Client: The target is a putative transcriptional repressor of catechol dioxygenase from the Terrabacteria group.

Target sequence: MAATDPTPTRSSLLYELLGKRWTALIIRQLVDGPKRFRELLIAMPNINDKVLAQRLKELQQHQILTRQVFAEVPVRVEYSLTERGEDLKPVIAAIDAWNARWDPDGA

Starting nanobody, numbered sequentially along the chain: QVQLQESGGGLVQPGGSLRLSCAASGSITSSSVVGWYRQAPGKQREPVAISAFGDVTWYAEPVKGRFTISRDNAQNKVYLQMNSLKPEDTAVYYCWLKGPFSRRGSWGQGTQVTVSS

The two are predicted to dock like this:
């Protein structure tokens, strides 16, 4: 910190991650098990592939999900939640319950 | 679109019990969100009980301790056990289901519950 050294205002990690569009939805898609990039992309039709790739990289950097490459023909790549990511399931479930309660007709 | 059909409604005296069932035409998975809502005459439909994955549940304050939502995903069924029924519980009860890949939730047709002497 510089000589004026005011601590910058910042949210905690989870608030910053969930404050970005698509992050909660990506985690939601992995609740039932591993998914390929294409499966995630199809599940969220308004996201583009560059944004999805960026969000997946960020979630991987924060150890929320992991990317695994299987040596097959063609190569299979899957994303899945880590232990840290699995601990977010109750948070995602609360979002689902809130949406059901307050926005049951939302798309 | 998943179709939902409620059953188990009827006339019951105050203090009685009913068990509502909801049959879904499609798969209910652990990721599905399910709920029961009710609409009394002249009032807006209101949420009663909601179940999300991981046993996360929510109950409206007037029904806490008296109503229990449950589900049998293998049989594609959702239930509402209603105990200690009161006249103010009189309403049409609707089942609601939203799967993890659905754009919108689905509503049932409703079943009448009447609590009267």
């Amino acid at each position: 910190m510089a000589a004026t050294d005011p601590t910058p205002t910042r949210s905690s990690l989870l608030y910053e991650l969930l404050g970005k569009r698509w992050t909660a939805l990506i985690i939601r898609q992995l609740v039932d098990g591993p998914k390929r990039f294409r499966e995630l992309l199809i599940a969220m039709p308004n996201i583009n592939d560059k944004v999805l790739a960026q969000r997946l990289k960020e979630l991987q950097q924060h150890q929320i999900l992991t990317r695994q490459v299987f040596a097959e023909v063609p190569v299979r790549v899957e994303y899945s939640l880590t232990e840290r990511g699995e601990d977010l399931k109750p948070v995602i479930a609360a979002i689902d319950a809130w949406n059901a309660r307050w926005d049951p007709d939302g798309a | 679109q998943v179709q939902l059909q409620e059953s188990g409604g009827g006339l019951v005296q105050p203090g009685g019990s009913l068990r509502l069932s909801c049959a879904a035409s499609g798969s209910i998975t652990s990721s599905s969100v399910v709920g029961w809502y009710r609409q009394a005459p002249g009032k807006q439909r209101e949420p009663v009980a909601i179940s999300a994955f991981g046993d996360v549940t929510w109950y409206a304050e007037p029904v806490k301790g008296r109503f229990t939502i449950s589900r049998d995903n293998a049989q594609n069924k959702v239930y509402l056990q209603m105990n200690s029924l009161k006249p103010e519980d009189t309403a049409v009860y609707y089942c609601w289901l939203k799967g993890p890949f659905s754009r919108r939730g689905s509503w049932g047709q409703g079943t009448q519950v009447t609590v009267s002497s």

Consultant: The structures and binding effects discussed here are computed predictions, not experimental measurements.

Client: The first mutant is p.Ser30Ala + p.Ile50Leu. The binder's Ser30, in CDR1, hydrogen-bonds to target Asp32, and Ile50, in CDR2, rests against target Ala97, Ala100 and Arg101. Is this a downgrade from the starting design?

Consultant: Yes, a predicted downgrade, so the start remains the incumbent. Ala30 has no hydroxyl to offer Asp32, and Leu50, branching differently, loses target Ala97. Either loss could be responsible.

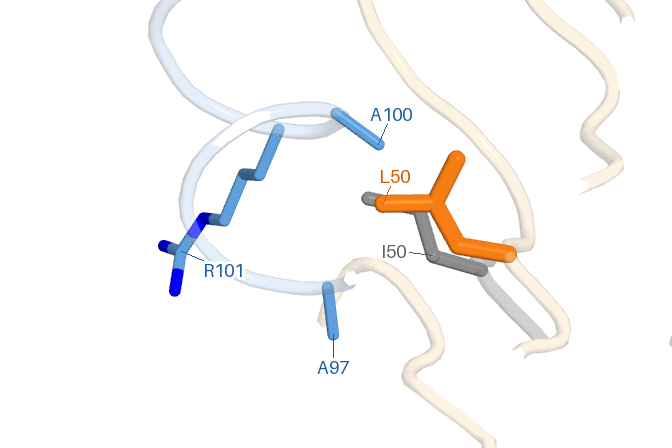
The binder's p.Ile50Leu beside target Ala97, Ala100 and Arg101, with the old side chain gray, the new one orange and target residues blue. Throughout, dashed lines are the polar contacts of just the one model drawn; a bond that most other predictions lack is treated as absent in the text.

Client: Take p.Gly54Ala, in CDR2, where the glycine makes no lasting target contact. Stronger or weaker than the incumbent?

Consultant: Stronger, by prediction, and it becomes the incumbent. Ala54 meets target Lys89 and Pro90, and binder Val56 now reaches Pro90 too. The added methyl probably fills a small gap against this helix.

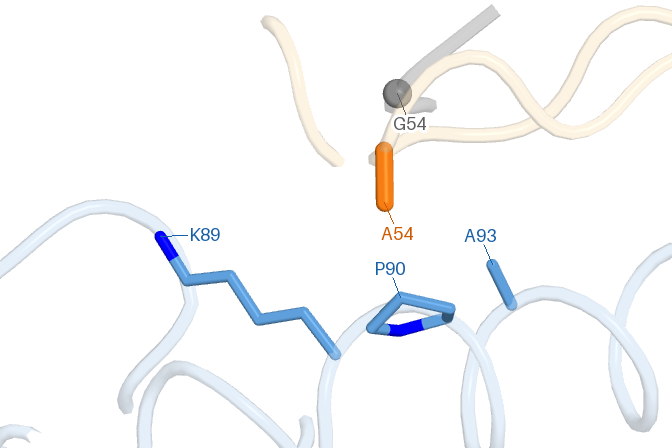
The binder's p.Gly54Ala with target Lys89, Pro90 and Ala93.

Client: How about p.Trp58Asp + p.Trp96Leu? Trp58, in CDR2, lies against target Arg101. Trp96, in CDR3, covers target Ala100 and Pro104 and hydrogen-bonds to the Pro104 backbone. Worth it?

Consultant: Probably not; binding is predicted to fall sharply. Asp58 forms a salt bridge with Arg101, but Leu96 only grazes its partners and cannot make the hydrogen bond. The new charge pair seems a poor trade for the broad aromatic surfaces.

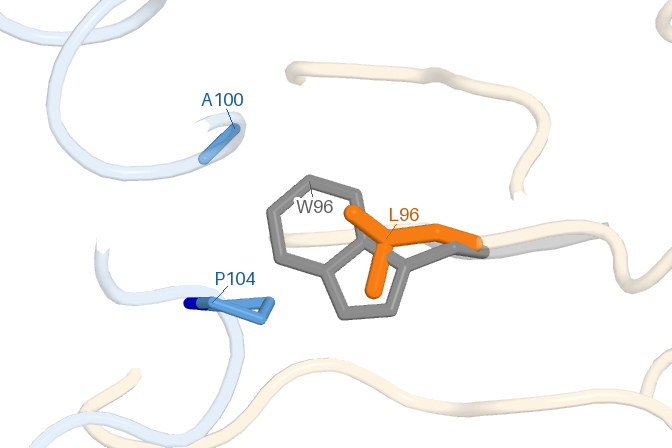
The binder's p.Trp96Leu with target Ala100 and Pro104.

Client: Up, down or flat for p.Trp96Glu alone, replacing that same ring over target Ala100 and Pro104?

Consultant: Far down, in the prediction. The model cannot place this mutant reliably, so there are no new contacts to describe. This single mutation points to Trp96 as an anchor, and a charged carboxylate is likely ill suited to its nonpolar patch.

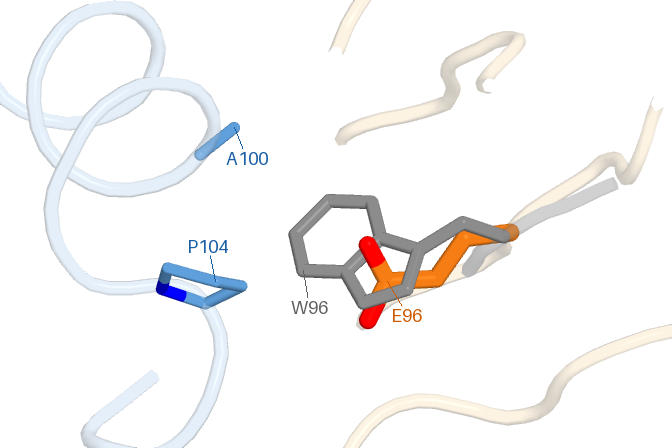
The binder's p.Trp96Glu with target Ala100 and Pro104.

Client: The binder's Arg103, in CDR3, only brushes target Gly106 and Ala107. Would p.Arg103Leu outcompete the incumbent?

Consultant: Plausibly not; they are predicted to be evenly matched, and the incumbent stays. Leucine is just as peripheral, which may be why removing the charge matters little.

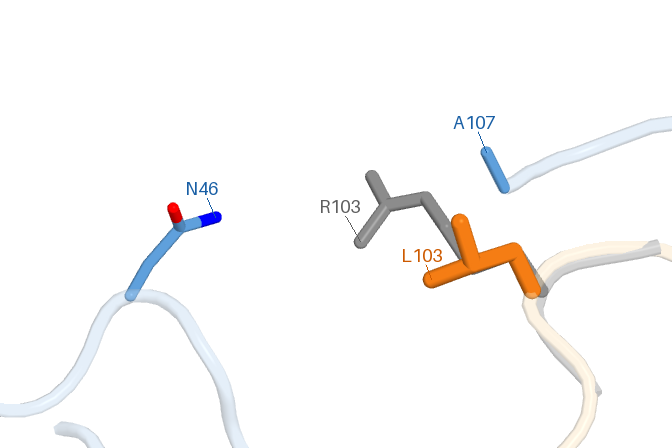
The binder's p.Arg103Leu with target Asn46 and Ala107.

Client: Consider p.Val33Ile + p.Ala54Asp. Val33, in CDR1, touches target Asp96, and Ala54 sits against target Lys89 and Pro90. A downgrade?

Consultant: Yes, a downgrade is predicted. Ile33 keeps its contact, but Asp54 loses its hold despite the nearby lysine, and binder Val56 leaves Pro90. I suspect the spot prefers a small nonpolar group, though Ile33 may share the blame.

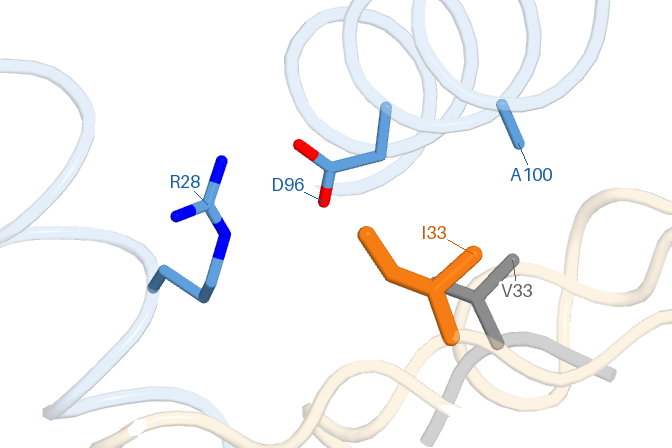
The binder's p.Val33Ile with target Arg28, Asp96 and Ala100.

Client: Next is p.Ser31Trp + p.Val56Asp. Ser31, in CDR1, hydrogen-bonds to target Arg28 and Asp32 and touches target Val31. Val56, in CDR2, lies on target Pro90 and Ala93. Stronger or weaker?

Consultant: Much weaker, as modelled. Trp31 reaches target Val31, Lys89 and Ala93, but the CDR1 hydrogen bonds to Asp32 disappear, and Asp56 disengages. Bulk at 31 may displace the loop, and charge at 56 probably suits the nonpolar helix face badly.

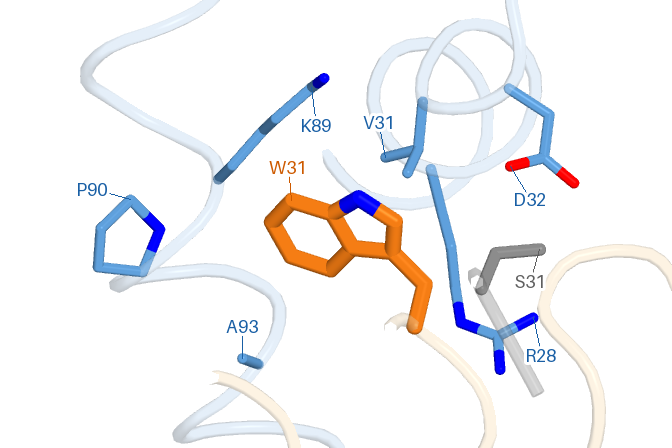
The binder's p.Ser31Trp with target Arg28, Val31, Asp32, Lys89, Pro90 and Ala93.

Client: I'm thinking about p.Thr29Asn in CDR1, where the threonine hydrogen-bonds to target Asp32. Worth it?

Consultant: Not for binding; no real change is expected, so Thr29 stays. Asn29 hardly reaches Asp32, and binder Ser31 loses its backbone bond to that residue. These bonds appear to contribute little, perhaps because water competes for them.

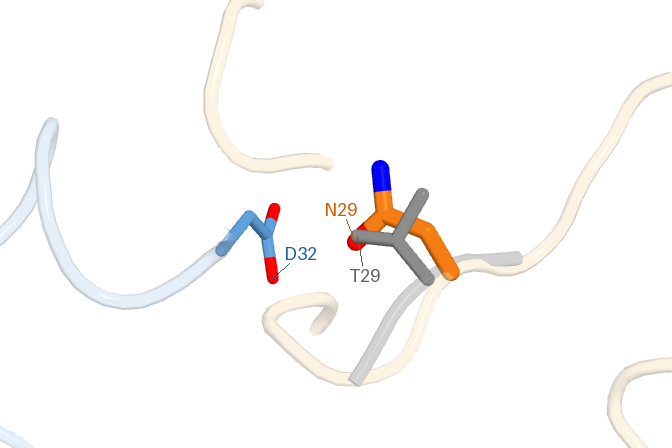
The binder's p.Thr29Asn with target Asp32.

Client: Now p.Ser31Lys + p.Phe53Leu. Ser31 bonds to target Arg28 and Asp32, while Phe53, in CDR2, nestles among target Val31, Lys89, Ile92 and Ala93. Up, down or flat?

Consultant: Steeply down, by prediction. Lys31 forms a salt bridge with Asp32 but also approaches the like charge of target Lys35. Leu53 keeps the same neighbours, yet may fill the space less well than a ring, and binder Ala54 loses target Pro90. Either mutation could drive the drop.

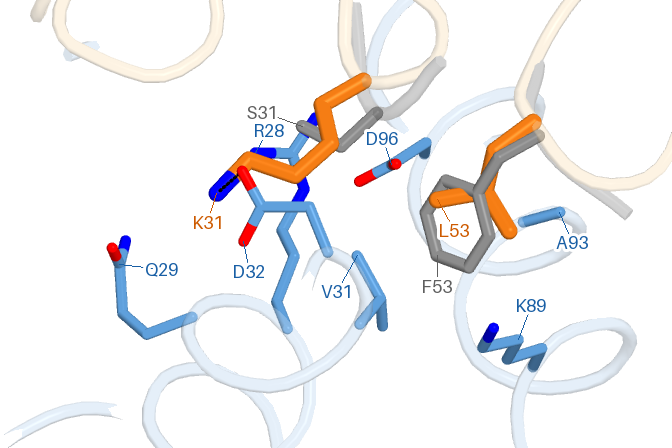
The binder's p.Phe53Leu and p.Ser31Lys with target Arg28, Val31, Asp32, Lys89 and Ala93.

Client: Try p.Ser31Val + p.Phe101Asn. Ser31 has those same hydrogen bonds, and Phe101, in CDR3, leans on target Gln29 and Ala43. Would this mutant outcompete the incumbent?

Consultant: Yes, the prediction suggests so, and both mutations are carried forward. Binder Val31 fits against target Val31 and Asp32, while Asn101 only skims Gln29. CDR1 gives up its hydrogen bonds to Asp32, and framework Arg45 gains a salt bridge with target Asp105. Compact nonpolar contact at 31 may outweigh the lost bonds, but neither mutation can be credited alone.

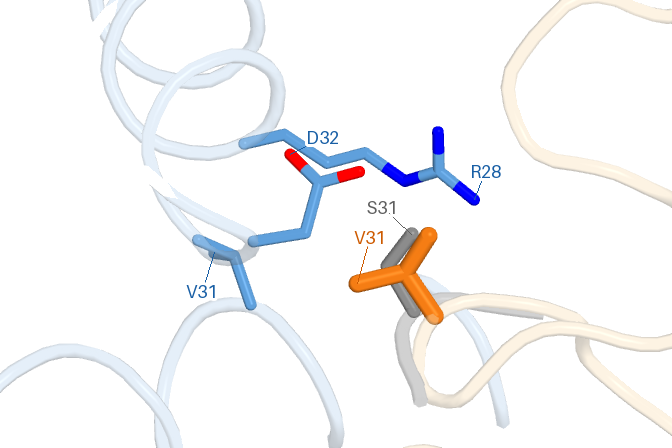
The binder's p.Ser31Val with target Arg28, Val31 and Asp32.

Client: What of p.Phe53Arg + p.Gly105Ser? Phe53 sits among target Val31, Lys89, Ile92 and Ala93, and Gly105, in CDR3, just grazes target Pro104. Should it count as a downgrade?

Consultant: Yes, a large predicted one. Arg53 keeps target Val31 and forms a salt bridge with Asp32, but abandons Lys89, Ile92 and Ala93. Binder Ala54 and Val56 also lose contacts. Ser105 remains marginal, so the vacated hydrophobic site is the likelier cause.

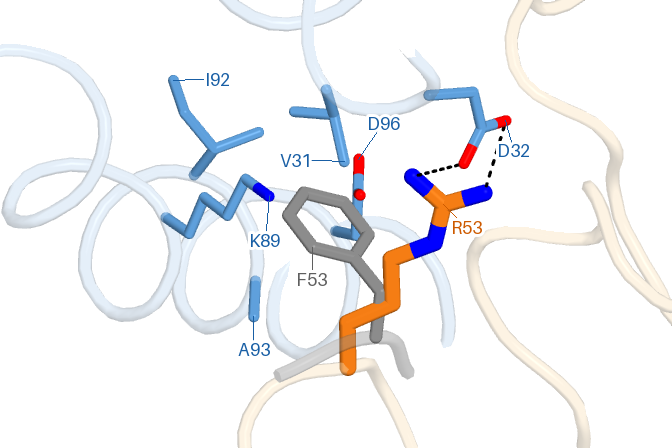
The binder's p.Phe53Arg with target Val31, Asp32, Lys89, Ile92 and Ala93.

Client: In CDR1, take p.Ser30Tyr + p.Val33Thr. Ser30 by now has no stable contact, and Val33 touches target Asp96. Stronger or weaker?

Consultant: Stronger, as computed, making this the incumbent. Tyr30 lies against target Val31, Thr33 only brushes Asp96 and Ala100, and binder Asn101 now hydrogen-bonds to target Gln29. The ring plausibly adds buried surface at an idle position, although threonine's part cannot be separated.

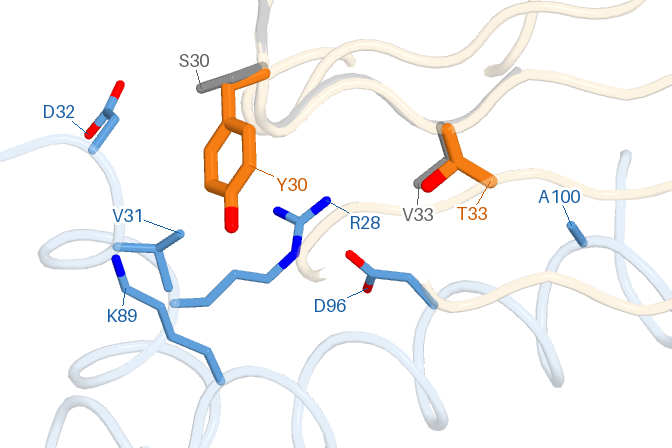
The binder's p.Val33Thr and p.Ser30Tyr with target Arg28, Val31, Asp32, Asp96 and Ala100.

Client: Is p.Val56Pro + p.Asn101Ala worth it? Val56 rests on target Pro90 and Ala93, and Asn101 has that bond to target Gln29.

Consultant: Probably not; a large loss of binding is predicted. Pro56 loses contact with the helix, Ala101 cannot make the side-chain bond, and binder Tyr30 and Ala54 part from target Val31 and Lys89, respectively. Proline may distort CDR2, compounding the loss in CDR3.

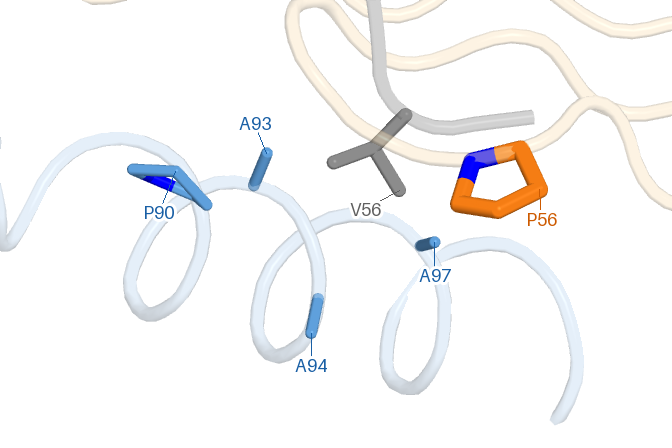
The binder's p.Val56Pro with target Pro90, Ala93, Ala94 and Ala97.

Client: Lys98, in CDR3, has no persistent target contact. Up, down or flat for p.Lys98Arg?

Consultant: Flat, by prediction, so lysine stays. Arg98 hydrogen-bonds to the backbone of target Asp96 and Asp103 and touches Asn99, while more of CDR3 engages the target's tail. The contacts don't explain why this brings no gain.

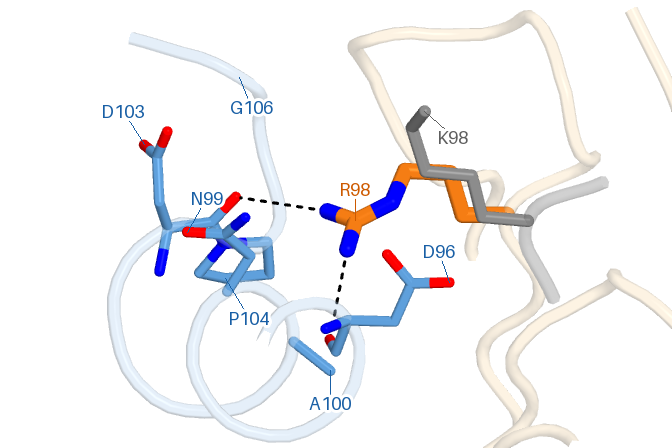
The binder's p.Lys98Arg with target Asp96, Asn99 and Asp103.

Client: Would p.Ala54Ser + p.Trp96Leu outcompete the incumbent? Ala54 meets target Lys89 and Pro90, and Trp96 spans target Ala100 and Pro104, bonding to the latter's backbone.

Consultant: No, it is predicted to lose. Ser54 preserves alanine's contacts, whereas Leu96 keeps only Pro104, without the hydrogen bond. Losing the indole is the likelier cost, consistent with the earlier mutants at 96.

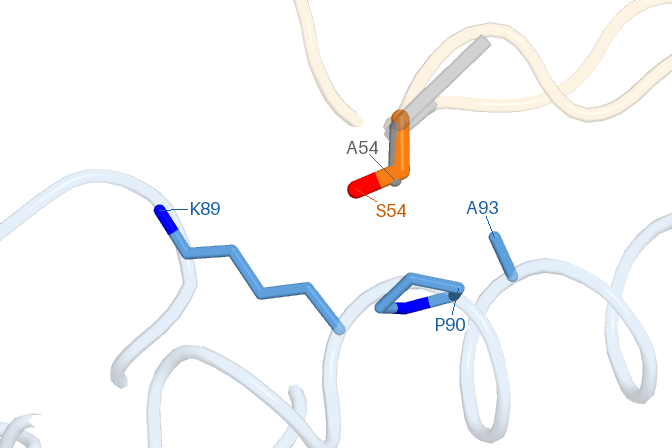
The binder's p.Ala54Ser with target Lys89, Pro90 and Ala93.

Client: Consider p.Phe53Met + p.Pro100Thr. Phe53 occupies its site between target Val31 and Ile92, and Pro100, in CDR3, hydrogen-bonds through its backbone to target Arg28. A downgrade?

Consultant: Yes, as modelled. Thr100 keeps that bond and adds contact with Arg28. Met53 retains phenylalanine's partners, but binder Tyr30, Ala54 and Val56 each lose contact with one of theirs. A rigid ring may seat these neighbours better, though losing proline could also matter.

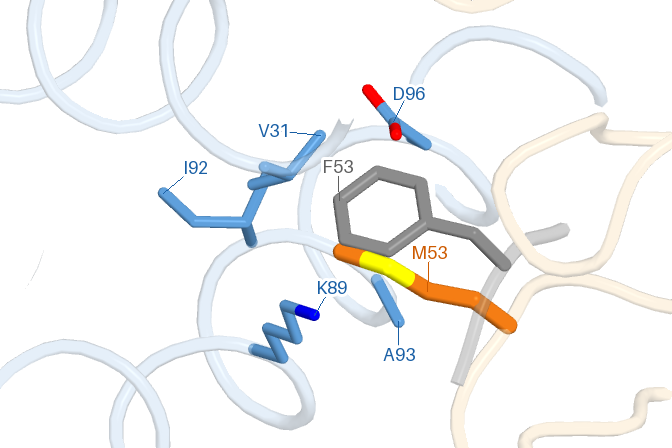
The binder's p.Phe53Met with target Val31, Lys89, Ile92 and Ala93.

Client: Which design comes out best overall?

Consultant: The one carrying p.Ser30Tyr + p.Ser31Val + p.Val33Thr + p.Gly54Ala + p.Phe101Asn. It is predicted to bind far better than the start, with a confidently modelled interface.

Final sequence: QVQLQESGGGLVQPGGSLRLSCAASGSITYVSTVGWYRQAPGKQREPVAISAFADVTWYAEPVKGRFTISRDNAQNKVYLQMNSLKPEDTAVYYCWLKGPNSRRGSWGQGTQVTVSS

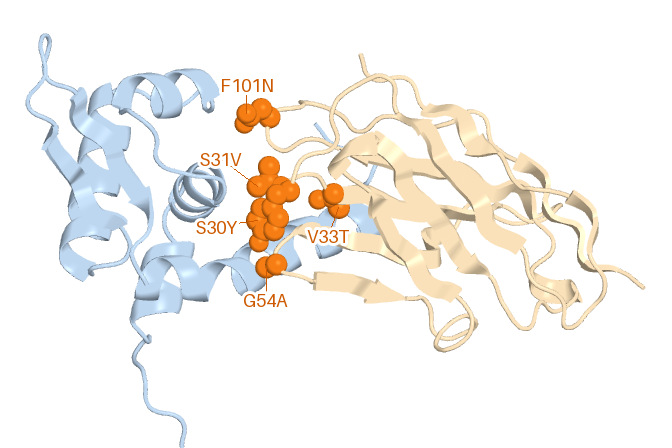
The final complex, with the target pale blue, the binder pale orange and side chains that differ from the start as orange spheres.

Client: So what does this target want from a binder?

Consultant: The predictions favor largely nonpolar coverage of its helix from Lys89 to Arg101 and the loop beyond. On the binder, they favor Trp96 over target Ala100 and Pro104, and Phe53 against target Val31 and Ile92, though replacements at 53 always come with another mutation. Small Ala54 and Val56 suit the surface around target Pro90. Binder Ile50 and Trp58 continue along the helix, and framework Tyr37 and Trp107 flank target Pro104.

Near target Val31 and Gln29, the favored combination is aromatic Tyr30, compact Val31, Thr33 and hydrogen-bonding Asn101. Binder positions 29, 98 and 103 tolerate the substitutions tried.

The predictions argue against charge at 53, 54, 56 or 96, proline at 56, and long or bulky side chains at 31, with only Glu96 tested in isolation. They also caution against giving up an aromatic ring for a salt bridge, since both mutants that do so are predicted to bind far more weakly.